Scientist: The target is the DUF3102 domain-containing protein from Eubacteriales, and the binder is a small designed protein.
Target sequence: MSDIIICDPAMTEAPLAMERTPQVIAAEINTIKHQAGRILLNSFIEIGRRLQEAKAQVNHGEWSTWLKESVNFSQNKAEKLMRIATAYGSLYPASLDTGTRTQALPNLTYSKALLLLGIPEEERADFAAELENEGMTTLELQKAVAEKKEALQERDQAQREKKLVVEAGKKSSQKIEKLIQANQELTKRLAENISKLDRLTAQNHSIE
Starting binder sequence: SDEDELDEEARRVFRELVSKMPPEAAAAARAFWDTILSDDVRAIFRLLAANPDDPDKRDDAELFLMGALIIAKRFS

Here is the predicted structure of the unmutated complex.
């Protein structure tokens, strides 16, 4: 007599999201459409990593020549590729598990990833999270990145102007302090000279 | 409208740059304009069309076209 395995069929609360609705199918199609962009971004990350490694080994002053002769890249293209690797390489770790590489990238399209390079690294993750939460179009993202870049440039300029004003104020304060000290010394020497004159005047009266 | 004129200029600049590519890469790039990477390529070329003297925008466009060649060779 064989044992009967009893499964619990009372799991009637199975997720309703198993239905293949037009909305689910549309999401799958859009995921497939973005696969090419993820492959492209990953390819550029890998090229950028190799360029970073090569730059560490190529002699001073030979980088542009090596780029042109060995890989046919301009220095500007190579720098862009290396920036891509720096910005997005941590989302795509160099590992033996190639199956997880494409899933390490966020839901960013290729063009959005390029636009986000204009945002400093320390602000990029927060900025990208806000854009994902708001569901921005590419046009809205272009405008938002341009506005952020302009604001950062204005902040940087204001910081430089503030530093110059602070330095000028420090130099003025030091000059004032030196003048106060000089005034105090001259006042002290004047008092000493007056005292000396009084003594000499008193001596002259005693001889008479 | 100003948006329609920008879209037309973006397509014109795209066709000009693609015409200088080898035929296999050019065919792949043209397919990308209409199909799989269409949002990306159109956004990149709209930025170049709006900023024709900006070398960073030209670098982005040329980088995308190099990527099209890489993808075409990978699947040919």
């Amino acid at each position: 007599m064989s044992d009967i395995i009893i499964c619990d069929p009372a799991m009637t609360e199975a997720p309703l999201a198993m239905e293949r609705t037009p909305q689910v199918i549309a999401a799958e199609i859009n995921t497939i459409k973005h696969q090419a962009g993820r492959i492209l971004l990953n390819s550029f990350i890998e090229i950028g990593r190799r360029l970073q490694e090569a730059k560490a080994q190529v002699n001073h002053g030979e980088w542009s020549t090596w780029l042109k002769e060995s890989v046919n890249f301009s220095q500007n293209k190579a720098e862009k590729l290396m920036r891509i690797a720096t910005a997005y390489g941590s989302l795509y770790p160099a590992s033996l598990d190639t199956g997880t590489r494409t899933q390490a990238l966020p839901n960013l399209t290729y063009s959005k990833a390029l636009l986000l390079l204009g945002i400093p690294e320390e602000e990029r993750a927060d900025f990208a999270a806000e854009l994902e939460n708001e569901g921005m179009t590419t046009l809205e993202l272009q405008k938002a990145v341009a506005e952020k870049k302009e604001a950062l440039q204005e902040r940087d300029q204001a910081q430089r102007e503030k530093k110059l004003v602070v330095e000028a104020g420090k130099k003025s304060s030091q000059k004032i302090e030196k003048l106060i000290q000089a005034n105090q010394e001259l006042t002290k020497r004047l008092a000493e000279n007056i005292s000396k004159l009084d003594r000499l005047t008193a001596q002259n009266h005693s001889i008479e | 409208s100003d948006e329609d004129e920008l879209d037309e200029e973006a397509r014109r600049v795209f066709r000009e740059l693609v015409s200088k590519m080898p035929p296999e890469a050019a065919a792949a790039a043209r397919a990308f304009w209409d199909t799989i990477l269409s949002d990306d390529v159109r956004a990149i070329f709209r930025l170049l069309a709006a900023n024709p003297d900006d070398p960073d925008k030209r670098d982005d466009a040329e980088l995308f076209l190099m990527g099209a060649l890489i993808i075409a060779k990978r699947f040919s």
Every effect on binding discussed here comes from a computed score of the interface, and none from an experiment. The first step is alanine 31 to glutamate, in the binder's helix 2. What does Ala31 touch, and what happens?

Colleague: Ala31 has no steady contact with the target. The substitution is predicted to be harmful, so the starting design stays the best design so far. The model finds no reliable placement for the variant, and the contacts don't explain why.

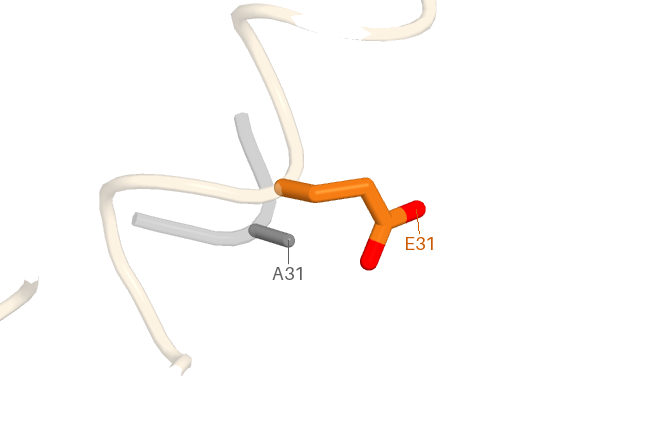
Alanine 31 to glutamate, old side chain in gray and new one in orange, with no target residue (these are drawn in blue) close enough to appear. In every panel, a dashed line is a polar contact in that particular model; the text counts only contacts that most of the models share.

Scientist: Next is arginine 74 to lysine, in helix 4 of the binder. Arg74 only grazes the target's Ile39. Does keeping the positive charge keep the binding?

Colleague: Not by the model, which makes the variant less likely to bind; Arg74 stays. Lys74 grazes Ile39 just as arginine did, so the contacts leave the loss unexplained.

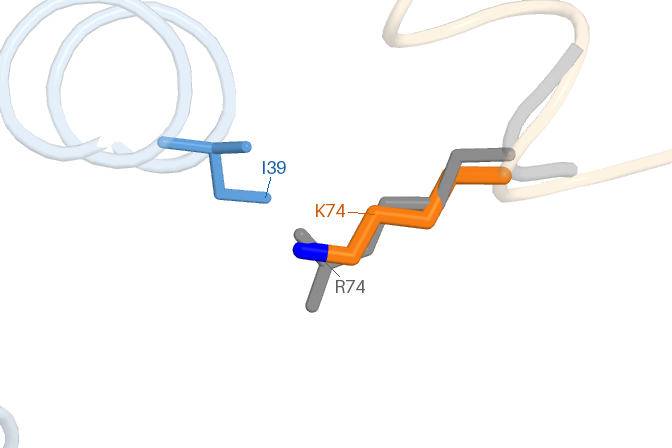
Arginine 74 to lysine, beside the target's Ile39.

Scientist: Now isoleucine 71 to valine, also in helix 4. Ile71 packs against the target's Leu40. What does a side chain one carbon smaller do?

Colleague: It is predicted to stabilize the complex by a large margin, and the variant becomes the best design so far. Val71 packs on the target's Ala36 as well as Leu40. Elsewhere, the binder's Asp59 gains a salt bridge with the target's Lys77, and the backbone of Asp60 a hydrogen bond to Tyr110. Probably the smaller side chain lets the helix sit better against the target.

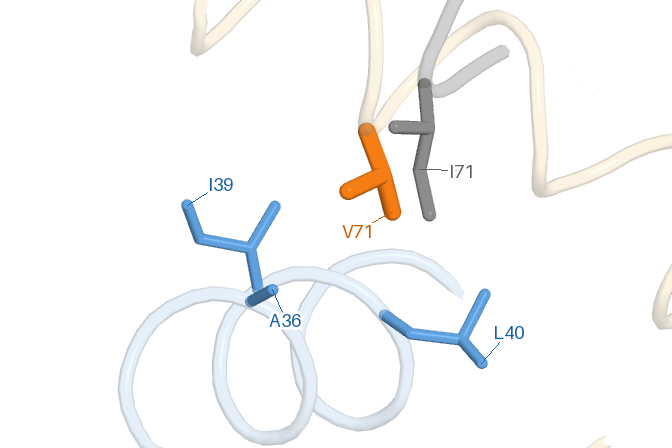
Isoleucine 71 to valine, with the target's Ala36, Ile39 and Leu40.

Scientist: With Val71 in place, take aspartate 40 to threonine, in helix 3. What is Asp40 doing?

Colleague: Its side chain hydrogen-bonds to the target's Ser111 and to the backbone of Tyr110 and Ser111, and it packs on Tyr110. With threonine, predicted binding is far weaker, so Asp40 stays. Thr40 makes only slight contact with Thr109, Tyr110 and Ser111, and the Asp59 salt bridge disappears too. Threonine is polar but uncharged, which is probably not enough here.

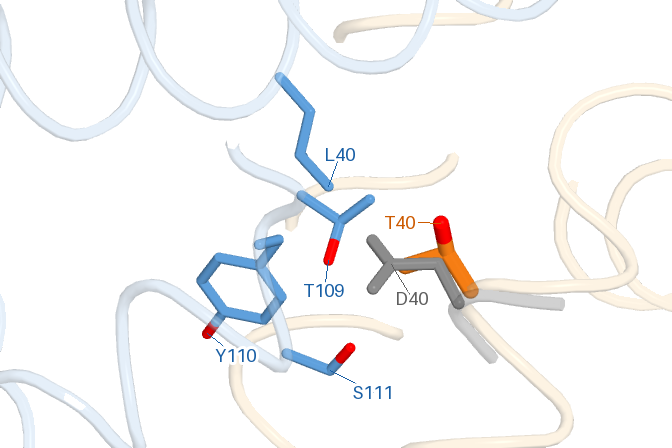
Aspartate 40 to threonine, with the target's Leu40, Thr109, Tyr110 and Ser111.

Scientist: Then phenylalanine 75 to histidine, near the end of helix 4. Phe75 packs on the target's Ile32, Gln35, Ala36 and Ile39. Can another aromatic ring stand in?

Colleague: The substitution is predicted to be very harmful, and Phe75 stays. The variant has no dependable modelled position, so its contacts can't be read. Histidine is more polar than phenylalanine, a likely poor match for a mostly greasy patch.

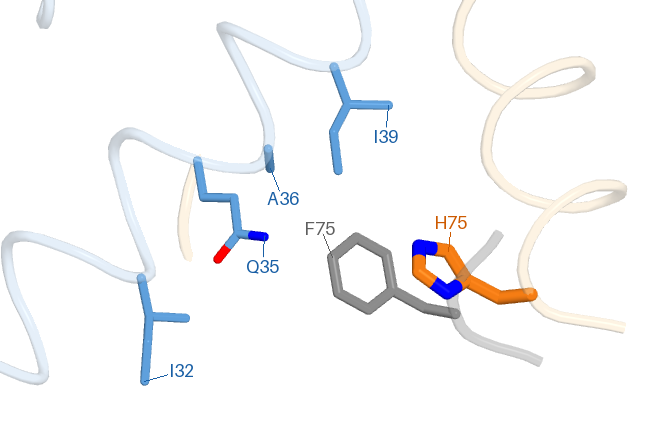
Phenylalanine 75 to histidine, with the target's Ile32, Gln35, Ala36 and Ile39.

Scientist: Glutamate 62 to tryptophan is next, in helix 4. What does Glu62 hold?

Colleague: The target's Lys77, through a salt bridge and close packing. The tryptophan variant is much less likely to bind, by the model, so Glu62 remains. Again no trustworthy placement emerges. Tryptophan has no negative charge to offer the lysine, which probably accounts for some of the loss.

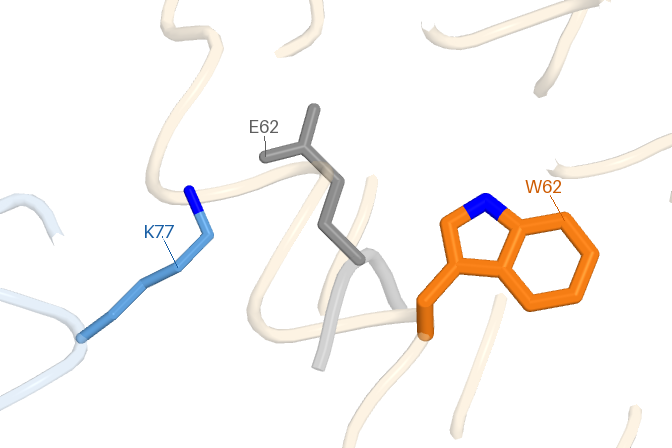
Glutamate 62 to tryptophan, the variant laid onto the earlier design's pose, with the target's Lys77.

Scientist: And aspartate 56 to leucine, at the other end of the same helix? Asp56 forms a salt bridge with the target's Lys80.

Colleague: This one is predicted to destabilize the complex, clearly though not drastically, and Asp56 is kept. Leu56 packs on the target's Asn76 instead. The salt bridge between Asp59 and Lys77 goes as well, as does Asp60's packing on Lys80. The likely reason is that leucine cannot pair with a positive charge.

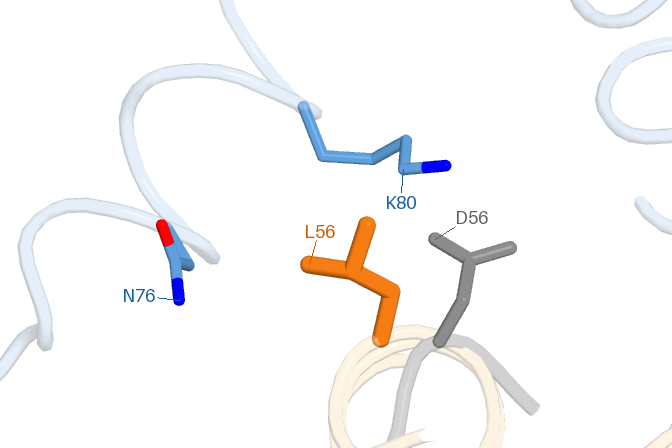
Aspartate 56 to leucine, with the target's Asn76 and Lys80.

Scientist: Back to position 40, with aspartate 40 to valine. The old contacts are the hydrogen bonds to Ser111 and the backbone of Tyr110 and Ser111, plus packing on Tyr110. Could a greasy side chain serve instead?

Colleague: Predicted binding drops sharply, and Asp40 stays. The model gives no firm position for the variant. Valine's side chain cannot form hydrogen bonds, so the simplest inference is that those to the target go unreplaced.

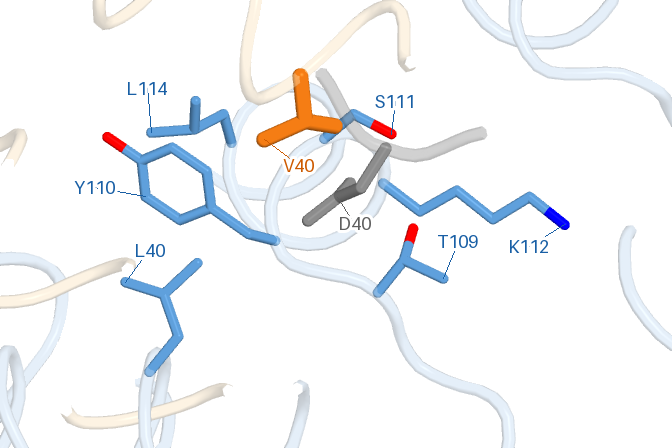
Aspartate 40 to valine, the variant laid onto the earlier design's pose, with the target's Leu40, Thr109, Tyr110, Ser111, Lys112 and Leu114.

Scientist: Leucine 63 to phenylalanine, in helix 4. Leu63 packs on the target's Lys77, Lys80 and Leu81. Does more greasy surface help?

Colleague: It is predicted to be strongly harmful, so Leu63 stays in the best design so far. No new contacts can be trusted, because the variant isn't placed with confidence. Phenylalanine is bulkier, and there may be no room for it.

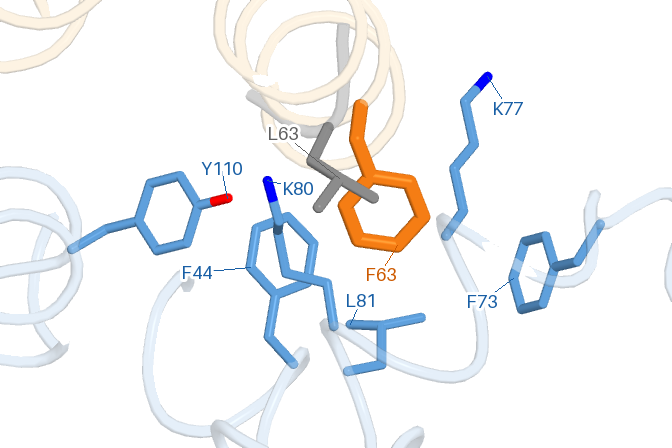
Leucine 63 to phenylalanine, with the target's Phe44, Phe73, Lys77, Lys80, Leu81 and Tyr110.

Scientist: Lysine 57 to tyrosine, early in helix 4. Does Lys57 touch anything?

Colleague: Nothing steadily. Even so, the tyrosine variant is far less likely to bind, by the model, and Lys57 stays. Tyr57 only brushes the target's Lys149, while the Asp59 salt bridge to Lys77 and the Asp60 backbone hydrogen bond to Tyr110 are lost. Those losses may contribute, but nothing at position 57 itself shows why they occur.

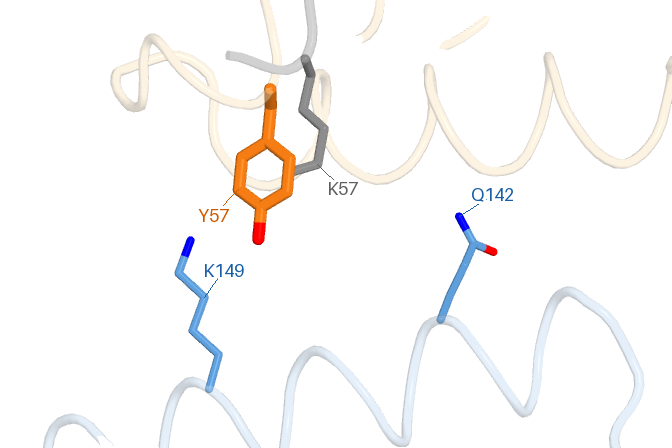
Lysine 57 to tyrosine, with the target's Gln142 and Lys149.

Scientist: Leucine 37 to alanine, in the loop before helix 3. Leu37 packs on the target's Ala36. How much does that matter?

Colleague: A great deal, it seems: the substitution is predicted to destabilize the complex severely, and Leu37 is retained. Ala37 has no steady contact with the target. Asp40 also loses its hydrogen bonds to the backbone of Tyr110 and Ser111, though it gains one to Thr138. Alanine is probably too small to reach the surface.

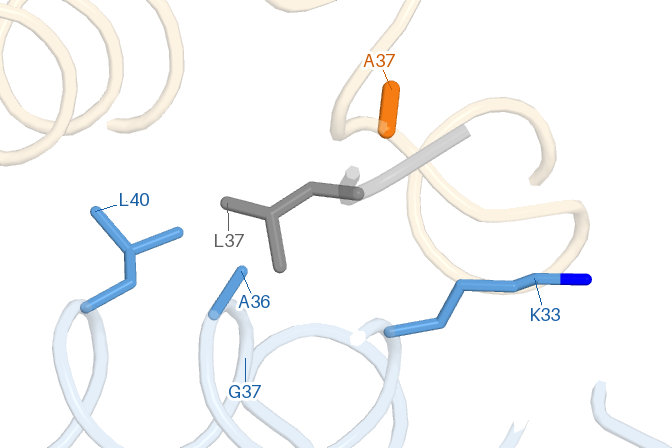
Leucine 37 to alanine, with the target's Lys33, Ala36, Gly37 and Leu40.

Scientist: Phenylalanine 64 to leucine, in helix 4. What does the ring touch?

Colleague: The target's Leu40 and Tyr110. With leucine there, predicted binding is stronger, and this variant, carrying both Val71 and Leu64, is now the best design so far. Leu64 keeps Tyr110 but gives up Leu40. Nearby, Leu37 now packs on the target's Gly37, and Asp40 gains a hydrogen bond to Thr109 while losing the one to the backbone of Tyr110. A smaller side chain may let the surroundings settle more favorably.

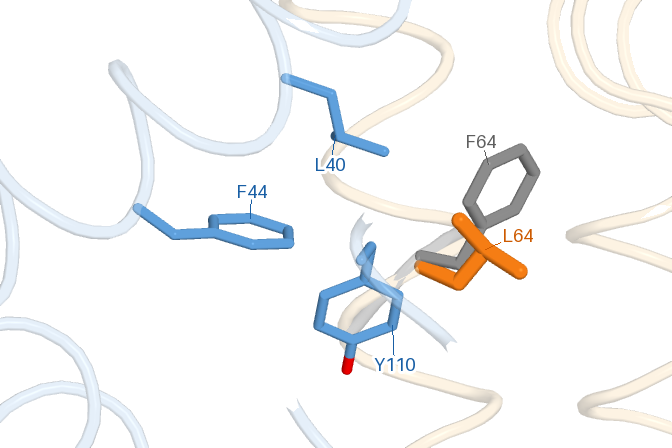
Phenylalanine 64 to leucine, with the target's Leu40, Phe44 and Tyr110.

Scientist: Position 71 again, now valine 71 to leucine. Val71 packs on the target's Ala36, Ile39 and Leu40.

Colleague: The model predicts a very harmful effect, so Val71 stays. Leu71 keeps only Ile39, and Phe75 loses its own contact with that residue. Like isoleucine, leucine is one carbon larger than valine, and size seems to be the problem.

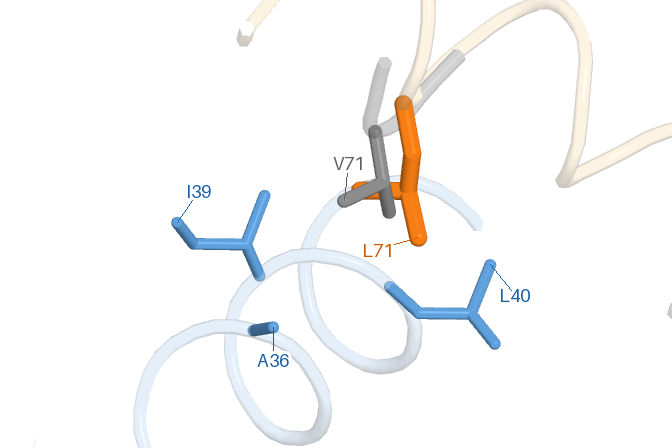
Valine 71 to leucine, with the target's Ala36, Ile39 and Leu40.

Scientist: Serine 1 to aspartate, at the very start of the chain. Is there any contact to lose?

Colleague: None, and none is gained. The substitution is predicted to be harmless, with no real change, and it isn't carried forward. A residue this far from the target would be expected to matter little.

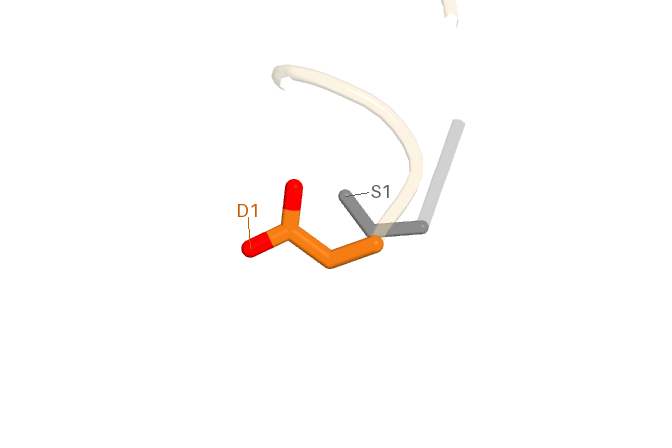
Serine 1 to aspartate, with no target residue close enough to be drawn.

Scientist: This step has four substitutions together: aspartate 40 to leucine, alanine 43 to glycine, aspartate 60 to asparagine and leucine 63 to phenylalanine. What do the old residues do?

Colleague: Asp40 hydrogen-bonds to the target's Thr109 and Ser111. Ala43 packs on Thr138. Asp60 has a salt bridge with Lys80, packs on Leu114 and hydrogen-bonds through its backbone to Tyr110. Leu63 packs on Lys77, Lys80 and Leu81. Together, the four make binding much less likely, by the model, and none is kept. The variant has no reliable placement. Phenylalanine 63 was already harmful alone, so it may weigh heavily here; the shares of the other three can't be separated.

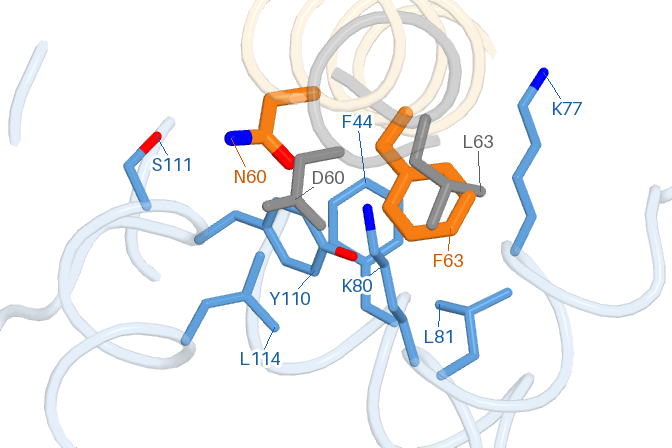
Leucine 63 to phenylalanine and aspartate 60 to asparagine, with the target's Phe44, Lys77, Lys80, Leu81, Tyr110, Ser111 and Leu114.

Scientist: Threonine 35 to histidine, in helix 2. Thr35 makes only light contact with the target's Lys33.

Colleague: Predicted binding is essentially unchanged, and Thr35 stays. His35 touches Lys33 just as lightly, and Asp40 picks up some packing on Thr109. So slight a contact probably leaves little to gain or lose.

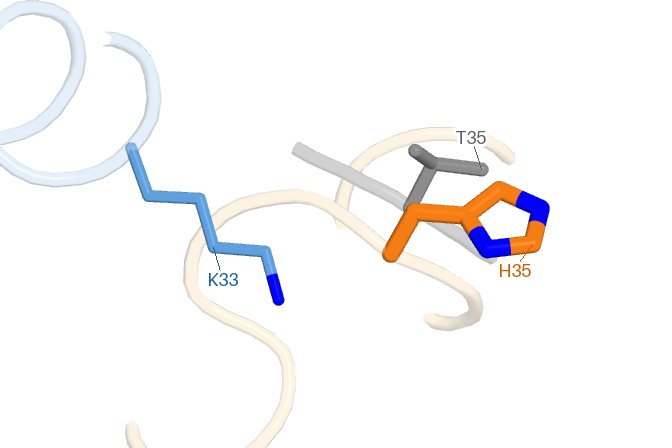
Threonine 35 to histidine, with the target's Lys33.

Scientist: Another group of four: serine 38 to proline, isoleucine 44 to asparagine, arginine 74 to lysine and phenylalanine 75 to leucine. What is at stake?

Colleague: Ser38 touches nothing steadily. Ile44 packs on the target's Tyr110 and Ser111. Arg74 packs on Ile39 and has a salt bridge with Glu46, and Phe75 packs on Ile32, Gln35, Ala36 and Ile39. As a set, they are predicted to be helpful, and all four join Val71 and Leu64 in the best design so far. Pro38 still touches nothing, Asn44 makes light contact, Lys74 packs on Ile39 and hydrogen-bonds to Ser43, and Leu75 keeps only Ile39. Asp39 gains packing on Thr137 and a hydrogen bond to the backbone of Thr138. No single substitution can take the credit.

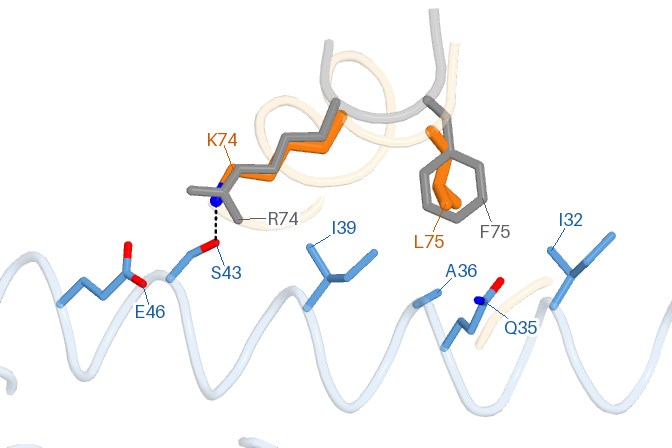
Phenylalanine 75 to leucine and arginine 74 to lysine, with the target's Ile32, Gln35, Ala36, Ile39, Ser43 and Glu46.

Scientist: Now asparagine 44 to tyrosine, in helix 3. Asn44 lightly touches the target's Tyr110, Ser111 and Leu114.

Colleague: That is predicted to be highly harmful, and Asn44 stays. The model cannot place the variant with confidence. Tyrosine is much larger than asparagine, so crowding is a plausible cause.

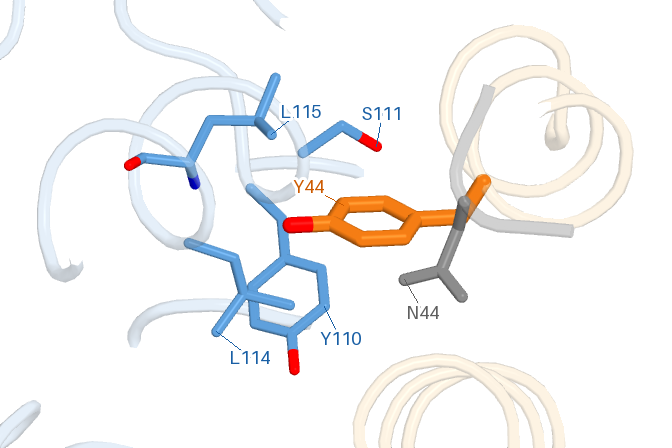
Asparagine 44 to tyrosine, with the target's Tyr110, Ser111, Leu114 and Leu115.

Scientist: Which design comes out on top overall?

Colleague: The one with proline 38, asparagine 44, leucine 64, valine 71, lysine 74 and leucine 75. Its predicted binding is far stronger than the starting design's, though whether it really binds is unknown.
Final binder sequence: SDEDELDEEARRVFRELVSKMPPEAAAAARAFWDTILPDDVRANFRLLAANPDDPDKRDDAELLLMGALIVAKKLS

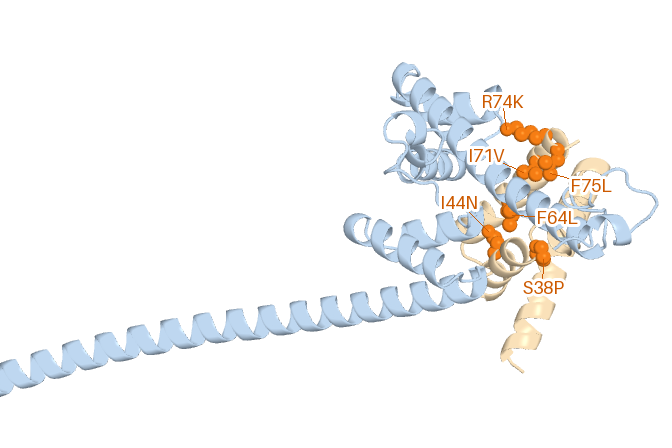
The whole final complex, target in pale blue and binder in pale orange, with the side chains that differ from the start as orange spheres.

Scientist: So what does this target want from a binder?

Colleague: The predictions favor acids facing the target's Lys77 and Lys80. Asp56 and Glu62 each lose out when replaced by a greasy residue. Asp59 and Asp60 face the same lysines, but Asp59 was never changed and Asp60 only within a group. Asp40 matters too, hydrogen-bonding around Thr109 to Ser111: threonine and valine both fail there, as does a group containing leucine.

Scientist: And the greasy side?

Colleague: There, fit seems to count for more than bulk. Position 71 favors valine over isoleucine or leucine, position 64 leucine over phenylalanine, and position 63 leucine over phenylalanine. Yet smaller isn't always better, since Leu37 cannot shrink to alanine. Position 75 should avoid histidine; leucine is acceptable there, at least within its group.

Scientist: Which positions call for caution?

Colleague: Position 44 should avoid tyrosine, while asparagine's own value is untested. Lysine 74 is harmful alone in the starting design but part of a helpful group later, so its effect may depend on its neighbors. Ala31 and Lys57 are best left alone, even without steady contacts. Positions 1 and 35 tolerate the one change tried at each.